The target was a domain of the bovine cation-independent mannose-6-phosphate receptor (UniProt P08169).

Target sequence: LLCGVSDGKQRFDLSALARHSELEQNWEAVDGSQREAEKKHFFINICHRVLQTGQARGCPEDAAVCAVDKNGSKNLGRFISSPTREKGNIQLSYSDGDECGGGQKIITNITLMCKPGDLESAPVLTTSRADGCFYEFEWRTAAACVL

Starting antibody Fv, numbered sequentially along each chain: VH: QVQLVQSGAEVKKPGASVKVSCKAFGYTFTDYYLHWVRQAPGQGLEWVGWINPNSGGTNYAQKFKGRVTMTRDTSISTAYMELSRLRSDDTAVYYCARDDFYSYGFFDYWGQGTMVTVSS VL: DIQMTQSPSSVSASVGDRVTIACRASQSISSYLNWYQQRPGKAPQLLIYAASSLQSGVPSRFSGSGSGTDFTLTINSLQPEDFATYYCQQSYRIPYTFGGGTKLEIK

Here is the predicted structure of the unmutated complex.
Amino acid sequence: LLCGVSDGKQRFDLSALARHSELEQNWEAVDGSQREAEKKHFFINICHRVLQTGQARGCPEDAAVCAVDKNGSKNLGRFISSPTREKGNIQLSYSDGDECGGGQKIITNITLMCKPGDLESAPVLTTSRADGCFYEFEWRTAAACVL
Amino acid sequence: QVQLVQSGAEVKKPGASVKVSCKAFGYTFTDYYLHWVRQAPGQGLEWVGWINPNSGGTNYAQKFKGRVTMTRDTSISTAYMELSRLRSDDTAVYYCARDDFYSYGFFDYWGQGTMVTVSS
Amino acid sequence: DIQMTQSPSSVSASVGDRVTIACRASQSISSYLNWYQQRPGKAPQLLIYAASSLQSGVPSRFSGSGSGTDFTLTINSLQPEDFATYYCQQSYRIPYTFGGGTKLEIK
């Protein structure tokens, strides 16, 4: 598995976004459309499983994205595919998450968009499908810029 | 009123298995994790593992993996811990405890404890 | 695993005294530190969660402080019913681990 992509002319490397040490923190997003008591927290890593600390301590061992709420944690997808180029952006597709009905497993896509000079941004939840089987995040970051 | 009620004391021989139950009252069983914590006579507290009653998902401390199985029956709000291949150093009081997993992982209610004695 | 070290292992004090018990984690655990009281022959009972939050029904003479690696439990104006063993516990990551305990003896 690679933490980058090349289309033959341009190279991209997402490694700066990966979190490997318990001294670091997972990236986070919150579904702000929910009441405070029902809020769902998303813990996200890039090219690596989430760090199992704090509120993410119960996340499944191999989750690259994990959702946590009052009822526990869910695997929203694993890092088992390399990033791809999609319409000028970089897409990271995390698949083979927890079961979500009808024999389906949860998939999460992260679209990373170049924003020169910005490594302090965070992913933003843009889609949460009603059946609970699909999630999308968008992330504007310098890490998504061509090398 | 929240209450966790455990099965009675057990005396076992080395090599046997024991299954301890923990029945929950006064709250929605599937909203909280249940943990098992043991205490050998005169000793401190040792975490064995947890079960998420909603999913049935478990996590065990490394020293118990391969010998412990945690299950639950949601229709009777009861969790179980089974420990196999018992040794004399498994002699302990086994507690179940409730954890509001979303928060800070504290045990706000405990069962009364089940003494398991392993002797020849 | 995160090791939790409590000190002292025992303490003798009089009714009305202030007692402080220390707990140190082998790595930062943020505020994921809880305190329990265990009376002889009984299950532990939660006193403090999240380092400093007092559990409902616990007397205000109990307080907790600290963050990161160093934590304290303080009992102000010790009462006879405070005779017990006290444990700290981290919940920052699994396996959850406990300190070795502090036995409080009241004269």

All structures and binding effects here were computed predictions, not laboratory measurements.

## Mutant 1

Heavy Asp100Glu + Phe101Gly altered CDR-H3. Asp100 had no stable contact, while Phe101 lay against target Gly58 and Gly72, its backbone hydrogen-bonding to target Arg57. The pair likely disfavored complex formation strongly and was dropped. No reliable pose emerged, perhaps because glycine removed packing and loosened the loop.

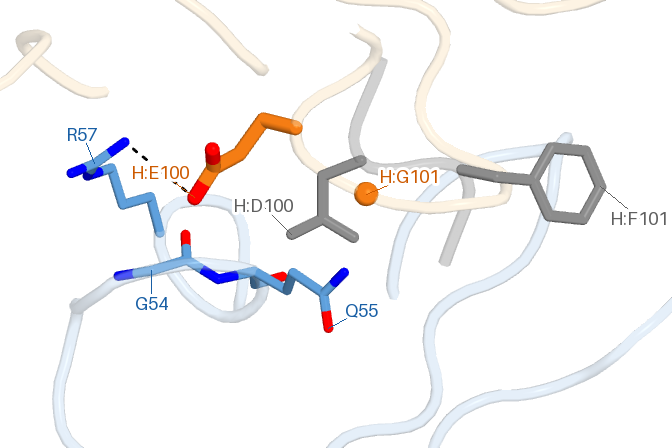
Heavy Asp100Glu + Phe101Gly overlaid, with old side chains gray, new ones orange, and target Gly54, Gln55 and Arg57 blue. Only one of the repeated predictions is pictured each time, with dashes for its possible hydrogen bonds; a bond that most other predictions lack is treated as absent in the text.

## Mutant 2

Heavy Tyr33Trp + Asp100Glu + Phe101Gly also enlarged a CDR-H1 ring resting on target Gly72. The variant was predicted to lose much affinity and was discarded. Its placement was uncertain; tryptophan apparently could not compensate.

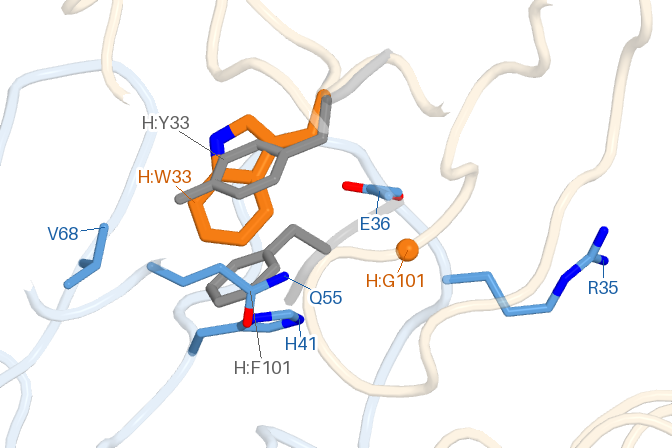
Heavy Tyr33Trp + Phe101Gly overlaid, with target His41, Gln55 and Val68.

## Mutant 3

Heavy Asp100Glu + Phe101Gly + Tyr102Trp instead enlarged the ring touching target Val68, Asp69 and Lys70. The computed verdict was a badly impaired binder, leaving the baseline unchanged. No dependable pose was available to explain it.

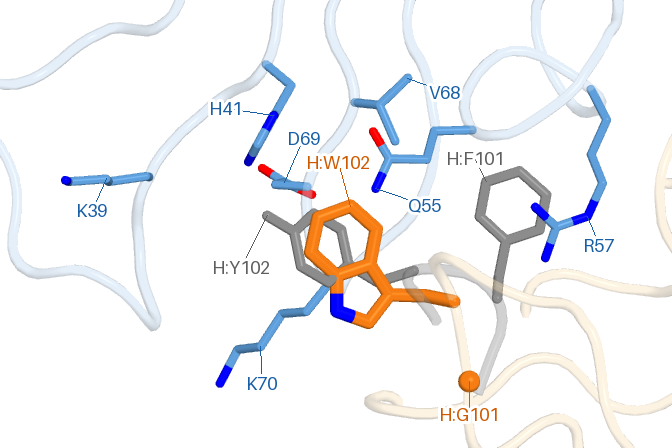
Heavy Phe101Gly + Tyr102Trp, with target Val68, Asp69 and Lys70.

## Mutant 4

Heavy Gly57Arg + Asp100Glu + Phe101Gly + Ser103Asp came with light Ser30Arg. Besides Phe101, only Ser103 had a stable contact, from its backbone to target Arg57. The modelled complex bound slightly more tightly and became the baseline.

Heavy Arg57 formed a salt bridge with target Asp98 and hydrogen-bonded to the target Ser73 backbone. Heavy Asp103 added a bond to target Gln55, and light Arg30 grazed target Gln25. Together, these polar contacts may have offset the missing ring.

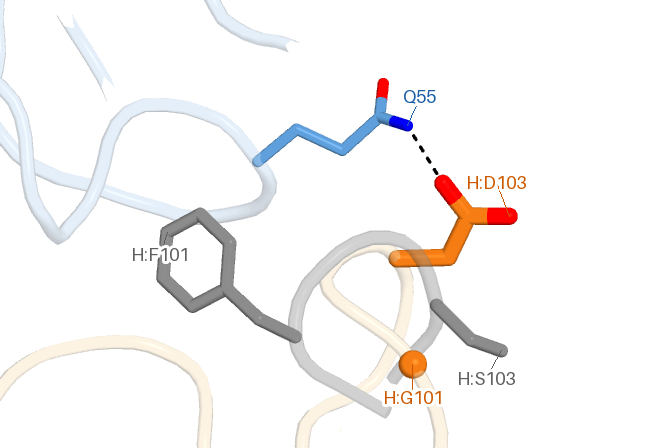
Heavy Phe101Gly + Ser103Asp overlaid, with target Gln55.

## Mutant 5

Heavy Arg57Gly + light Arg30Ser removed the arginines reaching target Ser73, Asp98 and Gln25. As modelled, this was seemingly a far weaker binder, and it was rejected. The pose was unsettled, suggesting that heavy Asp103 alone could not compensate for the ring.

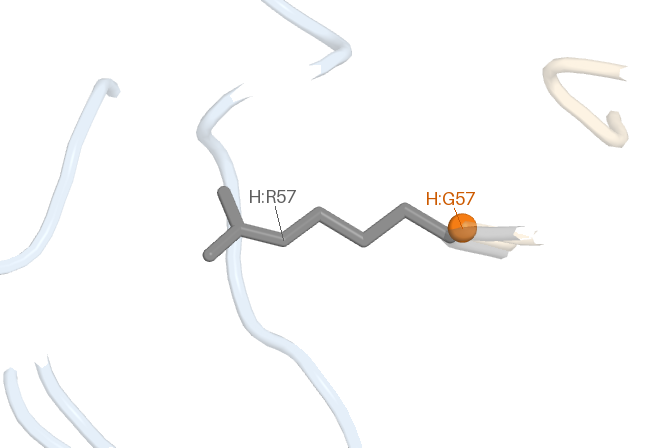
Heavy Arg57Gly overlaid, with no target residue nearby.

## Mutant 6

Heavy Asp103Ser + light Arg30Ser replaced the side chains meeting target Gln55 and Gln25. The change seemed to hurt predicted binding greatly and was not kept. No trustworthy pose remained, so heavy Arg57 alone also looked insufficient.

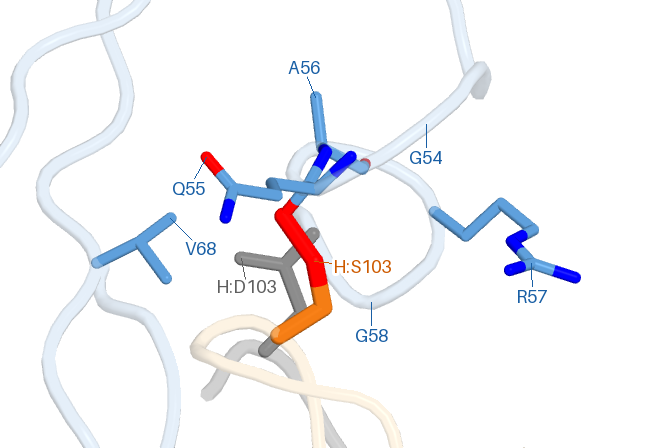
Heavy Asp103Ser overlaid, with target Gln55 and Arg57.

## Mutant 7

Heavy Arg57Gly + heavy Asp103Ser + light Arg30Tyr changed the partners of target Asp98, Gln55 and Gln25 together. This likely disfavored complex formation sharply, and the baseline stood. The pose was unreliable; tyrosine apparently could not replace those charged residues.

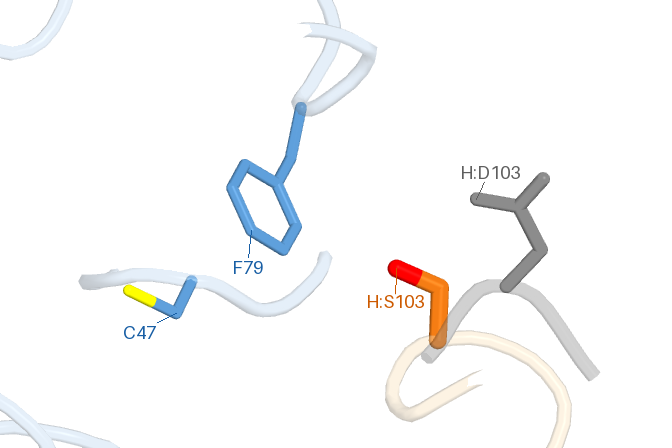
Heavy Asp103Ser overlaid, with target Cys47 and Phe79.

## Mutant 8

Heavy Asp99Glu + Gly101Trp enlarged two CDR-H3 residues that only brushed target Arg57. The variant was predicted to gain affinity and became the baseline.

Glu99 formed a salt bridge with target Arg57, plausibly through its longer reach. Trp101 packed against target Val68, Lys70 and Gly72 and hydrogen-bonded to Arg57 and Lys70. Either swap could have outweighed the bonds lost to target Gln55 and Glu22.

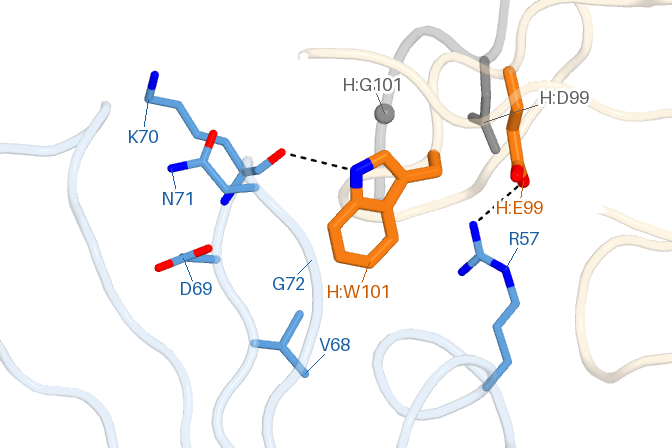
Heavy Asp99Glu + Gly101Trp, with target Arg57, Val68, Lys70 and Gly72.

## Mutant 9

Heavy Asp31Trp + heavy Tyr104Glu + light Arg30Asn replaced residues skimming target Lys70 and Asn71, Arg57, and Gln25, respectively. The predicted verdict was a severely impaired binder, which was discarded. Without a credible pose, the cause stayed unclear.

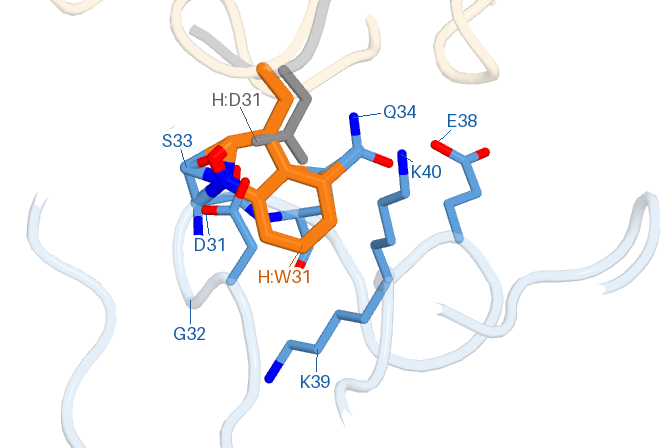
Heavy Asp31Trp overlaid, with target Glu38, Lys39 and Lys40.

## Mutant 10

Heavy Tyr33Leu + Trp101Met removed rings lying against the target's Val68–Gly72 stretch. Alongside, light Gln27Arg + Tyr96Trp replaced hydrogen-bond partners of target Glu22 and Arg57. The complex was expected to bind far less tightly and was dropped. Its pose was uncertain, possibly from lost aromatic packing or crowding around target Arg57.

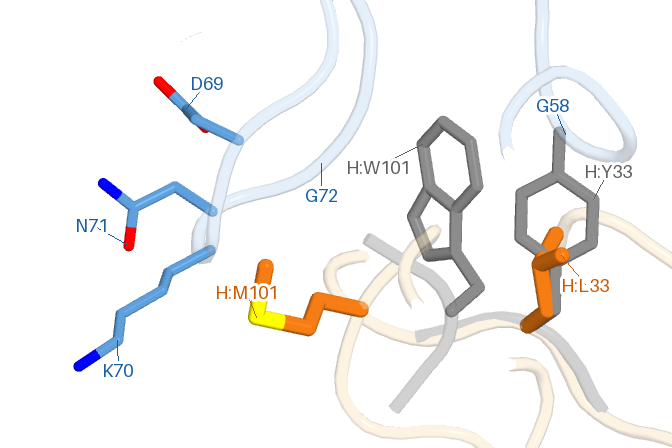
Heavy Tyr33Leu + Trp101Met overlaid, with target Gly58, Lys70 and Gly72.

## Mutant 11

The swaps were heavy Arg57Gly + Asn59Tyr + Asp103Ser. Heavy Arg57 had held target Ser73 and Asp98, Asn59 had no lasting contact, and the Asp103 backbone bonded to target Arg57. The modelled variant was seemingly no different as a binder and was not adopted.

Gly57 and Tyr59 made no stable contact, and Ser103 only faint ones. With heavy Glu99 and Trp101 present, the earlier polar additions at heavy 57 and 103 appeared dispensable.

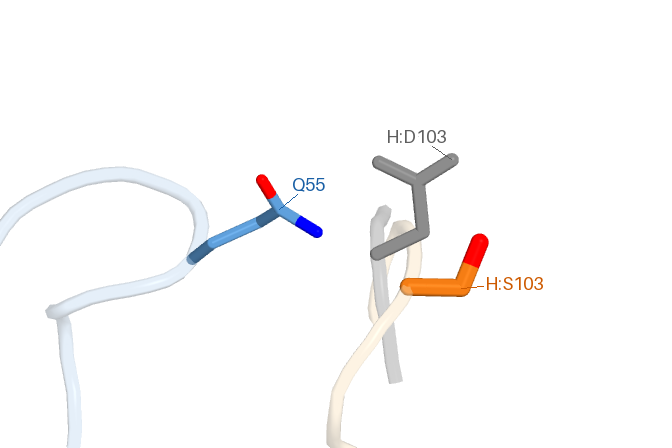
Heavy Asp103Ser, with target Gln55.

## Mutant 12

Heavy Arg57Gly + Asn59Arg + Lys65Gln + Glu100Pro + Asp103Thr changed those same positions, plus framework Lys65 and loop residue Glu100, neither in steady contact. The change seemed to help predicted binding slightly and was carried forward.

Arg59 hydrogen-bonded to the backbone of target Gly58 and Cys59, and the Thr103 backbone to target Gln55 and Arg57. Heavy Asp31 gained a salt bridge with target Lys70, while heavy Trp101 lost its bond to target Arg57. Proline may have stiffened the loop, but no swap was isolated.

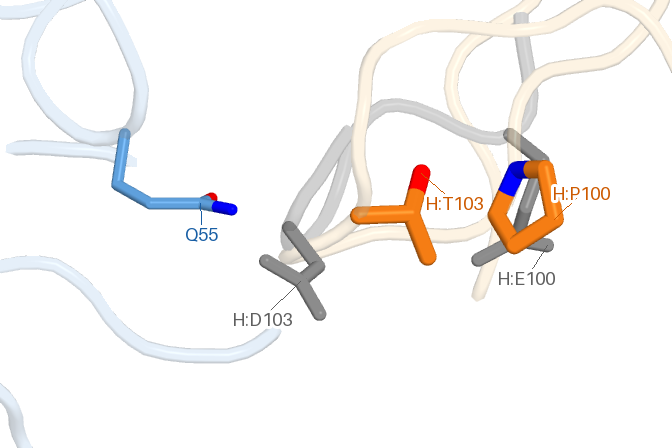
Heavy Glu100Pro + Asp103Thr, with target Gln55.

## Mutant 13

Heavy Tyr109Ser shrank a CDR-H3 residue with no regular target partner. It likely left complex formation about unaffected, so the baseline stayed. Serine made no stable contact either, consistent with a position outside the interface.

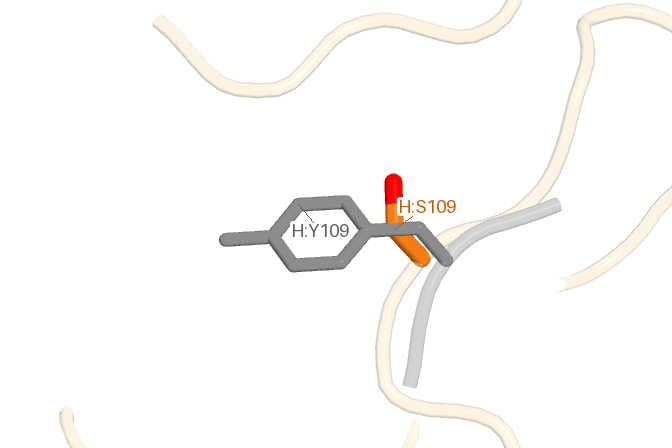
Heavy Tyr109Ser, with no target residue nearby.

## Mutant 14

Heavy Trp101Ser + Tyr102Ser + Thr103Ser replaced two rings covering target His41, Phe43, Gln55 and Val68–Lys70, and a backbone partner of target Gln55 and Arg57. The variant was predicted to lose a great deal of affinity and was rejected. No convincing pose formed, probably because serines could not cover that surface.

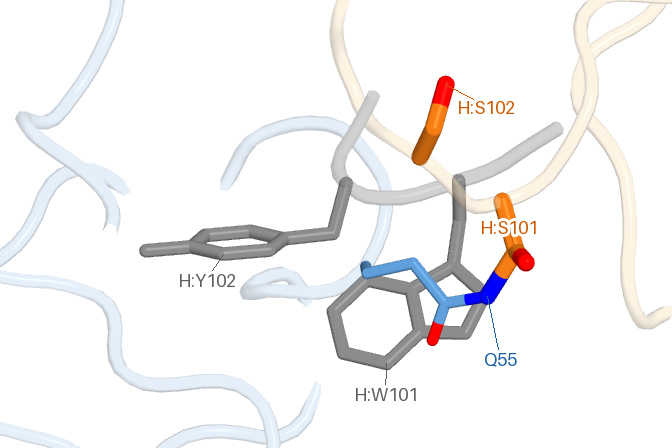
Heavy Trp101Ser + Tyr102Ser overlaid, with target Gln55.

## Mutant 15

The swaps were heavy Tyr33Leu + heavy Asn54His + light Arg93Gln. Tyr33 had grazed target Gly72, Asn54 bonded to target Asn71, and Arg93 paired with target Glu22. The computed verdict was an impaired binder, which was not kept.

His54 preserved its predecessor's contacts, but Leu33 lost touch and neutral Gln93 could not form the salt bridge. The bridge to target Lys70 also vanished, so lost charge pairing may have contributed.

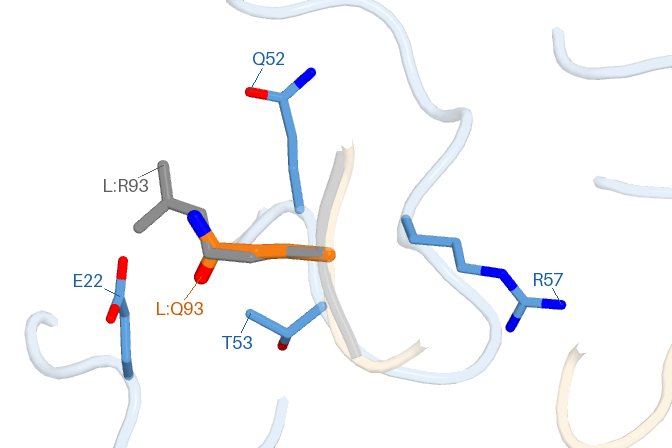
Light Arg93Gln, with target Glu22, Gln52, Thr53 and Arg57.

## Mutant 16

Light Tyr92Trp enlarged a CDR-L3 ring that lay on target Thr53 and Gly54 and bonded to the target Glu22 backbone. The modelled complex bound about as tightly as the baseline, which was retained. Tryptophan lost that bond but kept the packing and a backbone bond to Gly54, suggesting that the hydroxyl was expendable.

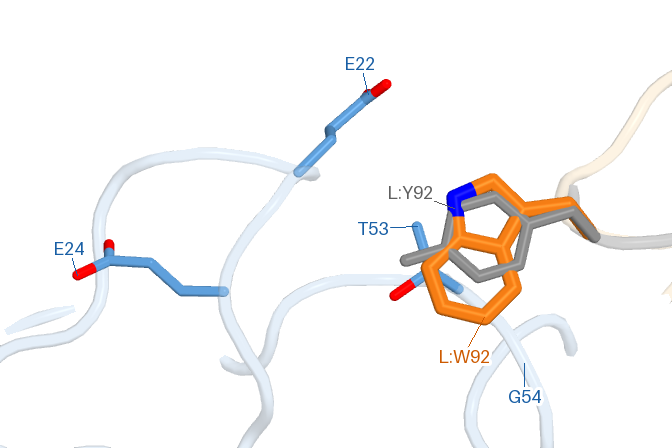
Light Tyr92Trp, with target Glu22, Thr53 and Gly54.

## Mutant 17

Heavy Thr103Ser + Tyr109Ser came with light Ser28Trp. The Thr103 backbone had bonded to target Gln55 and Arg57, Tyr109 lacked a partner, and Ser28 in CDR-L1 scarcely reached target Leu23. As modelled, this was seemingly a far stronger binder, and all three swaps were kept.

Trp28 packed against target Glu22 and Leu23, and Ser103 retained the backbone bonds. Heavy Asn52 and Asn54 shifted their bonds from target Asn71 to the Lys70 backbone, while light Gln27 released target Glu22. The new nonpolar packing was the likeliest cause, since Tyr109Ser alone had done little, although Ser28Trp was never tried separately.

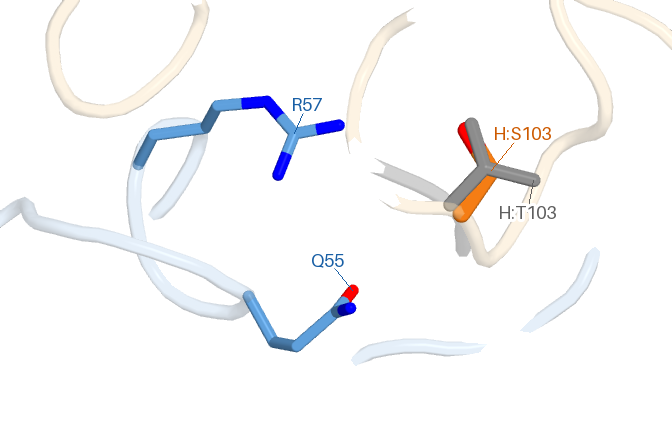
Heavy Thr103Ser, with target Gln55 and Arg57.

## Final design

Mutant 17 was the best overall, predicted to bind far better than the start. It carried heavy Asn59Arg + Lys65Gln + Asp99Glu + Asp100Pro + Phe101Trp + Tyr109Ser and light Ser28Trp + Ser30Arg.

Final sequence: VH: QVQLVQSGAEVKKPGASVKVSCKAFGYTFTDYYLHWVRQAPGQGLEWVGWINPNSGGTRYAQKFQGRVTMTRDTSISTAYMELSRLRSDDTAVYYCAREPWYSYGFFDSWGQGTMVTVSS VL: DIQMTQSPSSVSASVGDRVTIACRASQWIRSYLNWYQQRPGKAPQLLIYAASSLQSGVPSRFSGSGSGTDFTLTINSLQPEDFATYYCQQSYRIPYTFGGGTKLEIK

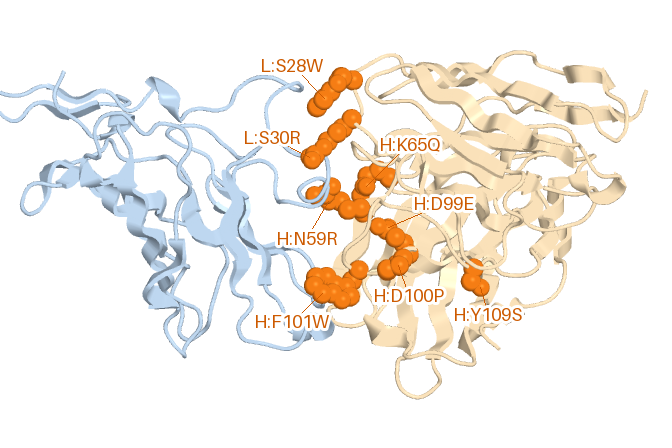
The final complex, with the target pale blue, the binder pale orange and changed side chains as orange spheres.

## What the predictions favored

The predictions favored surrounding target Arg57 with a long acidic side chain at heavy 99, tyrosine at light 96, and backbone bonds from heavy 103 and light 91. They favored aromatic rings at heavy 101 and 102 against target His41 and Val68–Lys70, at light 92 against target Thr53 and Gly54, and probably at light 28 against target Glu22 and Leu23. Polar residues completed the interface: heavy Asp31, Asn52 and Asn54 at target Lys70, heavy Arg59 at the target Gly58–Cys59 backbone, and light Arg30 at target Gln25.

The models argued against stripping the rings from heavy 101 and 102, and against replacing heavy Tyr33, light Arg30 or light Arg93, though each warning came from combined swaps.